Q: What chemical problem does this site pose?

A: The target, a cupredoxin family copper-binding protein from Rhodobacterales, offers strands and loops that mix greasy side chains with polar and charged groups. A nanobody must cover the former while compensating the latter for lost water. Structures and the effects of each change are inferred from computed predictions, not measured.

Q: The target sequence is: MTTRRAFLAQSALGAAALAGLPRAAFAAGHQVTIQDFAFSPADLTVAAGDTVTFTNNDGAPHTATADGGAFDSGRMTRGMMSAITFETPGTYPYHCDFHPNMTGTITVT
The starting nanobody, our first parent sequence, is: QVQLQESGGGLVQAGGSLRLSCAASGNILRTDIMGWYRQAPGKEREFVASILREGRAGYADSVKGRFTISRDNAKNTVYLQMNSLKPEDTAVYYCAVERPYVGPTRSSSDYWGQGTQVTVSS

Structure prediction before any mutation:
Amino acid sequence: MTTRRAFLAQSALGAAALAGLPRAAFAAGHQVTIQDFAFSPADLTVAAGDTVTFTNNDGAPHTATADGGAFDSGRMTRGMMSAITFETPGTYPYHCDFHPNMTGTITVT
Amino acid sequence: QVQLQESGGGLVQAGGSLRLSCAASGNILRTDIMGWYRQAPGKEREFVASILREGRAGYADSVKGRFTISRDNAKNTVYLQMNSLKPEDTAVYYCAVERPYVGPTRSSSDYWGQGTQVTVSS
């Protein structure tokens, strides 16, 4: 079993999507695919309370590890997914610990 | 909290099939990932398959093409259809619910079942 789930967990918050005011809400889900040693999309903007799910489609192991330590997916082998909920607005550059030139950015608004 | 109950394990000859079920009860979040892991004697627990609420699934290389994960969101139940079973598939299979986390330090929020034995005879 990998240790990729060692970070403090918190429940996701719901969010509404239309008309600029929440009317019925749950947190939006976003997906980042890891393939060919790249995060796709590499630059992703989400709202506070949204969840990003990383999926590793490569045979090589990867992580999504924040440069400043705000999050770490842990090791993901082929087919593994890791979900991270972002509650605090900010810009979070990240990389793969195994392949530091694999980079991305999550912007939380 | 989340409680998980696996069923469907057993003894089967190589080439056979089994279908595992896992019923989850408690507070299941829409962003939770449901999945299956297995542990053979003397080995580390390994990933088998996982699935998102909307049906997107991922598989370990060793089972891709032979195993199919699915879920019934109304029943909070996840299934593993295991076809073309091999002796190396022999293991205790664990259902898991993986909760999204926030922040740099996390406690485990993963929930695990008790496991169900699958034995594939040659």
């Amino acid at each position: 079993m990998t240790t990729r789930r060692a970070f403090l967990a918190q429940s996701a918050l719901g969010a509404a999507a239309l008309a600029g005011l929440p009317r019925a809400a749950f947190a939006a889900g976003h997906q980042v695919t890891i393939q060919d040693f790249a995060f796709s999309p590499a630059d992703l903007t989400v709202a506070a309370g949204d969840t990003v799910t990383f999926t590793n489609n490569d045979g090589a192991p990867h992580t999504a590890t924040a440069d400043g330590g705000a999050f770490d997916s842990g090791r993901m082998t082929r087919g593994m997914m890791s979900a991270i909920t972002f509650e605090t607005p900010g810009t979070y550059p990240y990389h793969c610990d195994f392949h530091p030139n694999m980079t991305g950015t999550i912007t939380v608004t | 909290q989340v409680q998980l109950q696996e069923s469907g394990g057993g003894l089967v000859q190589a080439g056979g099939s089994l279908r595992l079920s896992c019923a989850a009860s408690g507070n299941i979040l829409r962003t939770d990932i449901m999945g299956w892991y297995r542990q053979a004697p003397g080995k580390e627990r390994e990933f088998v398959a996982s699935i998102l609420r909307e049906g997107r699934a991922g598989y370990a290389d060793s089972v891709k093409g032979r195993f199919t994960i699915s879920r019934d969101n109304a029943k909070n139940t996840v299934y593993l259809q295991m076809n073309s079973l091999k002796p190396e598939d022999t293991a205790v299979y664990y259902c898991a619910v993986e909760r999204p986390y926030v922040g740099p330090t996390r406690s485990s929020s993963d929930y695990w079942g008790q496991g169900t034995q699958v034995t594939v005879s040659s």

In its CDR3 loop, S108 has no stable target contact. What does S108W do?

A: The modelled interface deteriorates sharply, and the binder cannot be placed reliably. No lost contact explains this.

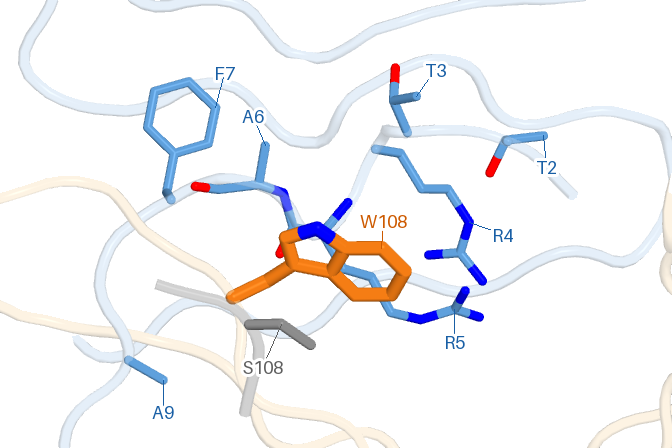
S108W overlaid on the parent pose near target R4 and F7, with the old side chain gray, the new orange and target residues blue. The close-ups each come from a single predicted structure, whose polar contacts are dashed; the discussion ignores those that don't recur across predictions.

Q: Nearby T105 also lacks a lasting contact. And T105I?

A: Predicted binding is about unchanged, so the parent sequence stays. The pose shifts and binder I33 gains target A83, but the new isoleucine finds no partner.

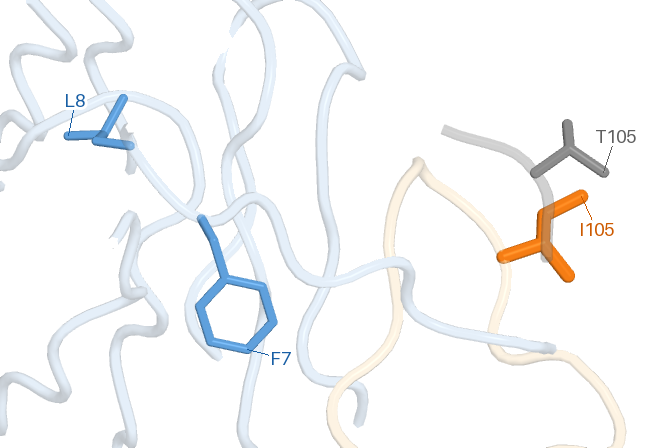
T105I with target F7 and L8.

Q: E98 in CDR3 grazes target M81. What about E98Y?

A: It is expected to hurt badly. No dependable pose emerges, leaving unclear whether lost charge or added bulk matters.

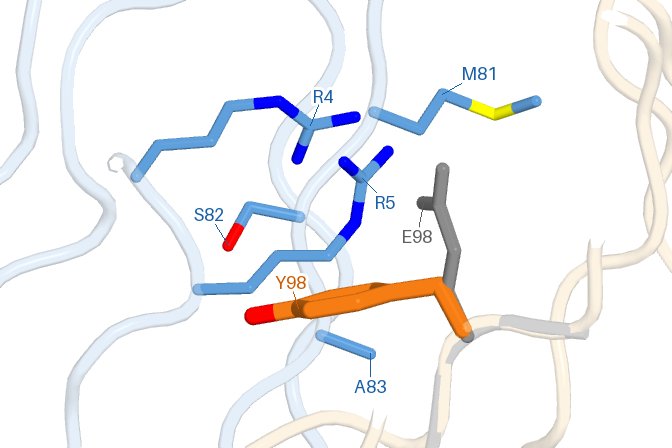
E98Y overlaid on the parent pose near target M81, S82 and A83.

Q: R106 in CDR3 brushes target D72 and S73. How does R106D fare?

A: It greatly underperforms in silico, with no trustworthy placement. Aspartate might repel target D72.

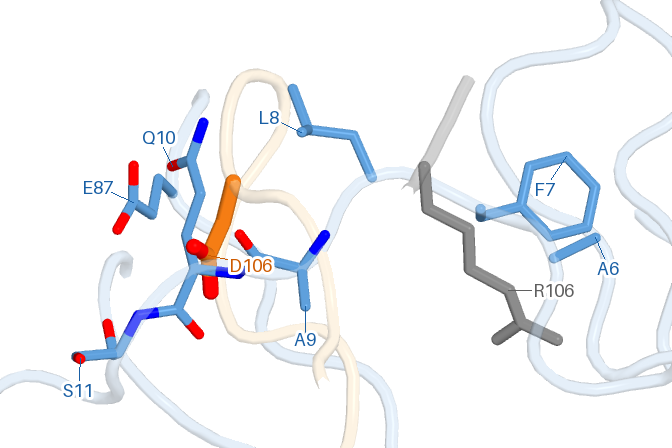
R106D overlaid on the parent pose near target F7 and E87.

Q: And an uncharged ring there, R106Y?

A: That is predicted to diminish binding steeply, and the pose is again uncertain. Repulsion cannot explain both mutants, so arginine's own charge or reach probably matters.

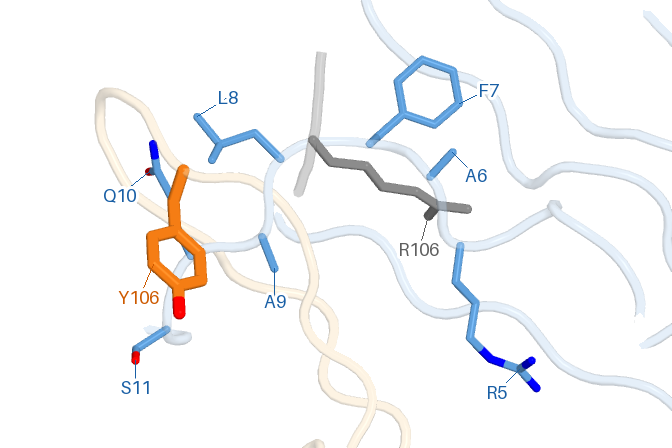
R106Y overlaid on the parent pose near target F7 and L8.

Q: S50 in CDR2 lightly touches target G79 and M81. What follows from S50L?

A: The modelled interface deteriorates severely, without a convincing pose. Leucine may be too large for the space.

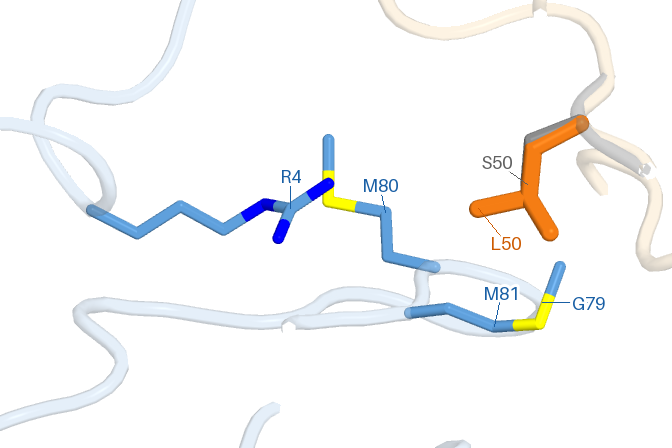
S50L overlaid on the parent pose near target G79, M80 and M81.

Q: S107 in CDR3 has no regular target partner. What of S107P?

A: It is expected to hurt greatly, and the binder's position becomes doubtful. Proline could distort the loop or remove something serine supplies.

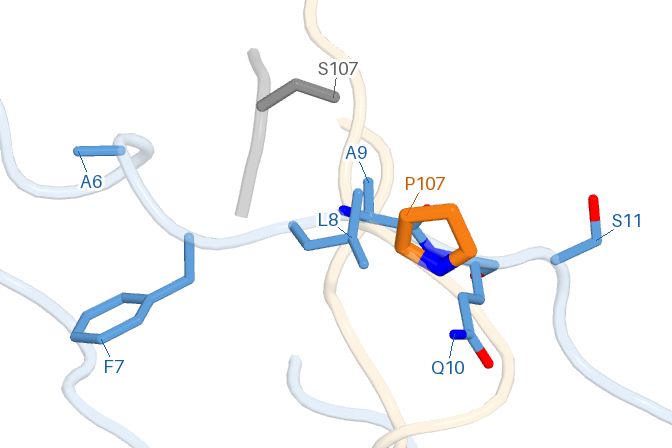
S107P overlaid on the parent pose near target F7 and L8.

Q: G58 in CDR2 skims target G79 and M81. What happens with G58F?

A: This mutant underperforms badly in silico and has no reliable pose. The ring may not fit where glycine sits.

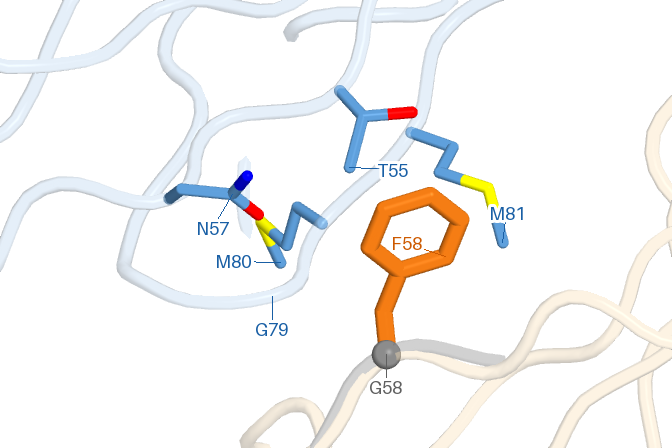
G58F overlaid on the parent pose near target T55, G79 and M81.

Q: Back at the binder's unpartnered S107, what about S107G?

A: It is predicted to diminish binding sharply, leaving the placement unresolved. Since both stiffening and loosening fare poorly, serine may support the loop's shape.

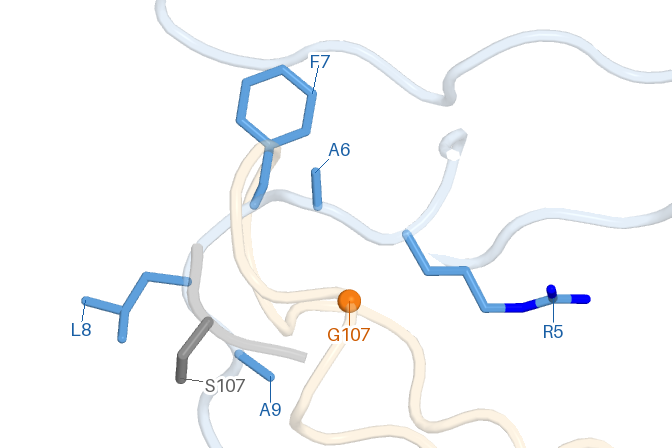
S107G overlaid on the parent pose near target A6 and F7.

Q: L52 in CDR2 rests against target T53 and M81. How does L52V compare?

A: The modelled interface deteriorates markedly, with no credible pose. Valine is also hydrophobic, but perhaps too short to reach those partners.

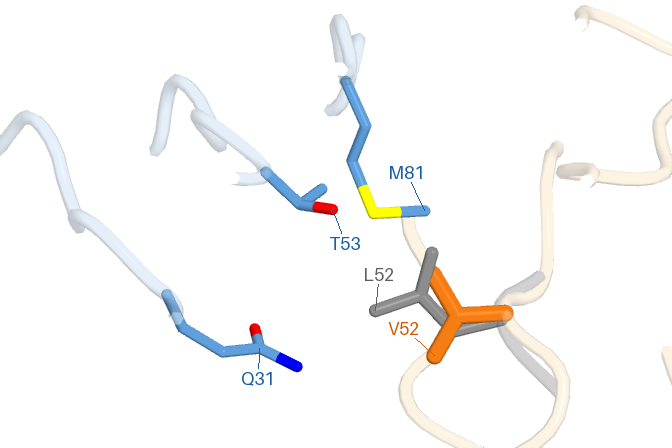
L52V overlaid on the parent pose near target Q31, T53 and M81.

Q: L29 in CDR1 makes no sustained target contact. And L29D?

A: It is expected to hurt severely, and no clear arrangement emerges. Contacts offer no explanation, though leucine might stabilize its own loop.

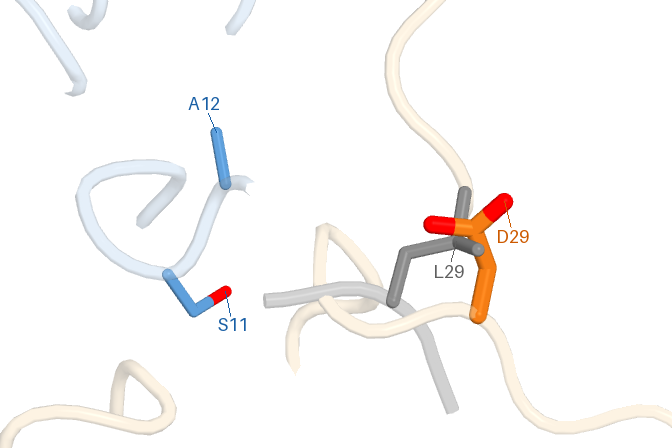
L29D with target S11 and A12.

Q: Returning to binder S50, at the fringe of target G79 and M81, what does S50G do?

A: It outperforms the start by a wide margin in silico and becomes the parent sequence. G50 merely grazes target M81, so no new contact explains the gain. Taken with S50L, this suggests that less bulk lets the surrounding surfaces fit better.

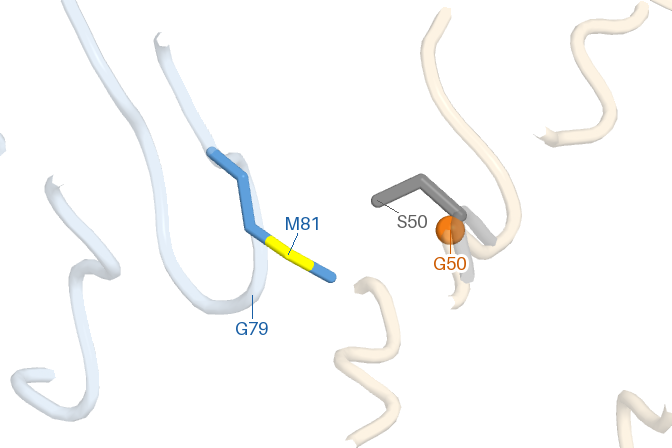
S50G with target G79 and M81.

Q: In this parent sequence, CDR3's P100 lies against target T51 and A83. What about P100V?

A: It is predicted to diminish binding greatly. In a shifted pose, valine meets target I84 and forms a backbone hydrogen bond with target T85, while binder Y101 loses its bonds to the backbone of target D72 and S73. Proline's rigidity may be worth more than the new bond.

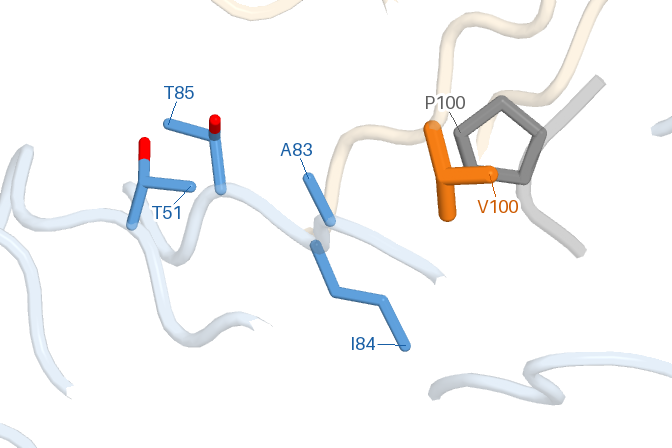
P100V with target T51, A83, I84 and T85.

Q: G103 in CDR3 only just reaches target A70 and F71. What comes of G103A?

A: The modelled interface improves, and the change joins S50G in the parent sequence. Alanine nestles against target F71 and F86, and its backbone hydrogen-bonds to that of target T85 and E87. The pose shifts: binder Y101 gains target F71 but loses its bonds to target D72 and S73, binder P104 gains target T88, and binder V102 leaves target T85. The methyl probably fills a small hydrophobic space while steadying the backbone for pairing.

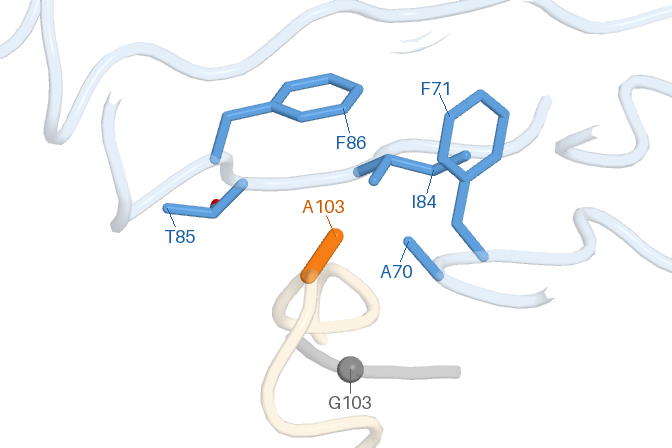
G103A with target A70, F71, T85 and F86.

Q: Binder P100 now contacts target T51, A83 and I84. How does P100L do?

A: It heavily underperforms in silico. Leucine touches target F7 and I84 and pairs with the backbone of target T85, but the pose moves, and binder Y101 loses its backbone bond to target A83. Both replacements suggest that proline keeps CDR3 aligned with the target strand.

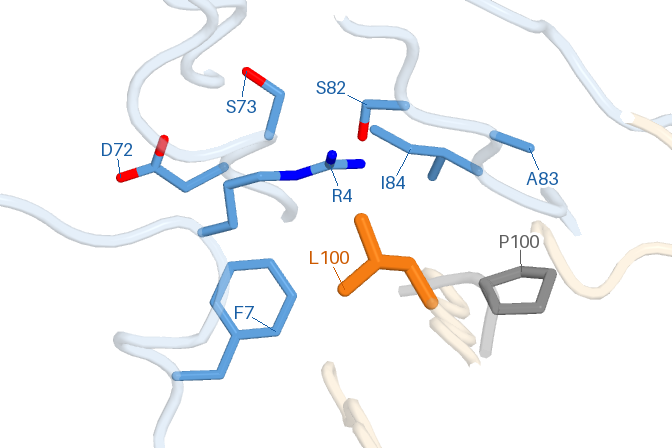
P100L, with the old binder overlaid on the new pose, near target F7, A83 and I84.

Q: Binder Y101 leans on target F71 and I84 and pairs its backbone with target A83 and T85. What about Y101I?

A: It is predicted to boost binding and enters the parent sequence. Isoleucine keeps the backbone bonds but gives up the ring's packing, while binder R106 gains target A70. The contacts do not fully explain the gain; isoleucine's preference for strand geometry may contribute.

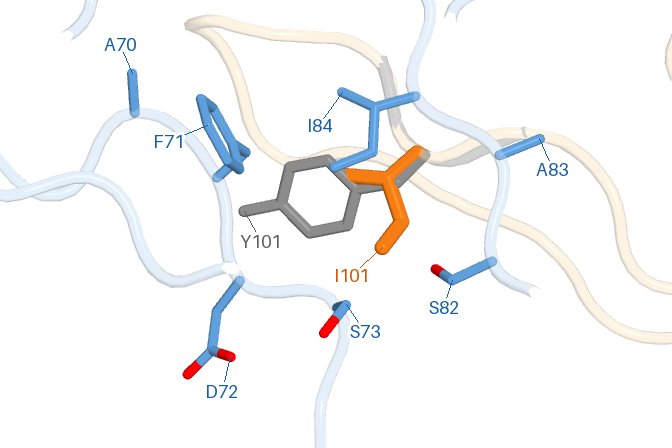
Y101I with target A70, F71, A83 and I84.

Q: Binder G58 still skims target G79 and M81. What does G58Y do?

A: The modelled interface deteriorates sharply, so the parent sequence stays. Tyrosine hydrogen-bonds to target Q31 and contacts target T55 and M81, but binder I33 loses target S82 and binder L52 loses target T53. As with G58F, a ring here may disrupt the wider fit.

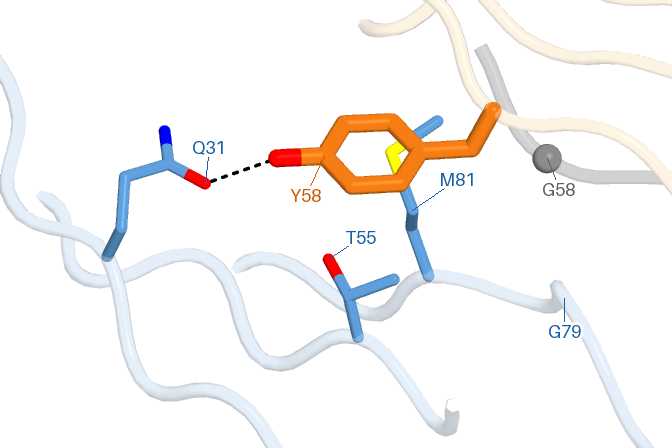
G58Y with target Q31, T55, G79 and M81.

Q: Which design is best overall?

A: S50G/Y101I/G103A, which far outperforms the start in silico and has a confidently predicted interface. Its sequence is: QVQLQESGGGLVQAGGSLRLSCAASGNILRTDIMGWYRQAPGKEREFVAGILREGRAGYADSVKGRFTISRDNAKNTVYLQMNSLKPEDTAVYYCAVERPIVAPTRSSSDYWGQGTQVTVSS

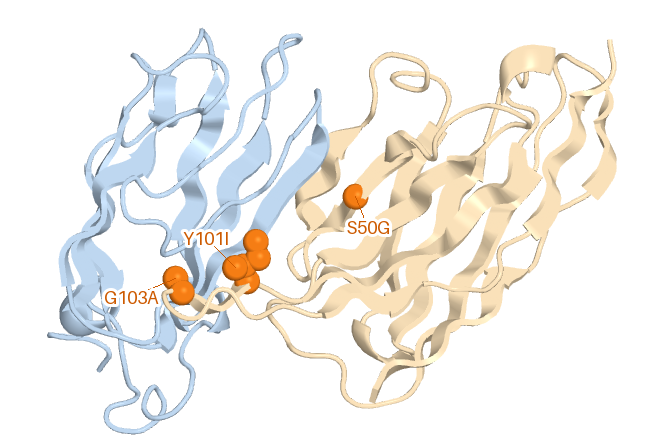
The final complex, with the target pale blue, the binder pale orange and the S50G/Y101I/G103A changes as orange spheres.

Q: What does this target want from a binder?

A: The predictions favor a CDR3 that pairs its backbone with target A83, T85 and E87, using rigid proline at 100, strand-friendly isoleucine at 101 and small alanine at 103, beside target F71 and F86. Hydrophobic side chains cover the neighboring surface: binder I33 and L52 on target M81, and framework F47 on target G79 and M80. Binder D61 adds a salt bridge to target R78. Of those four binder positions only 52 is tested, and leucine is preferred to valine.

The predictions also favor glycine at binder positions 50 and 58, and keeping binder L29, E98, R106, S107 and S108 over the replacements tried, despite their sparse contacts. They disfavor bulk facing target G79 and M81, and new contacts that come at the cost of CDR3's alignment.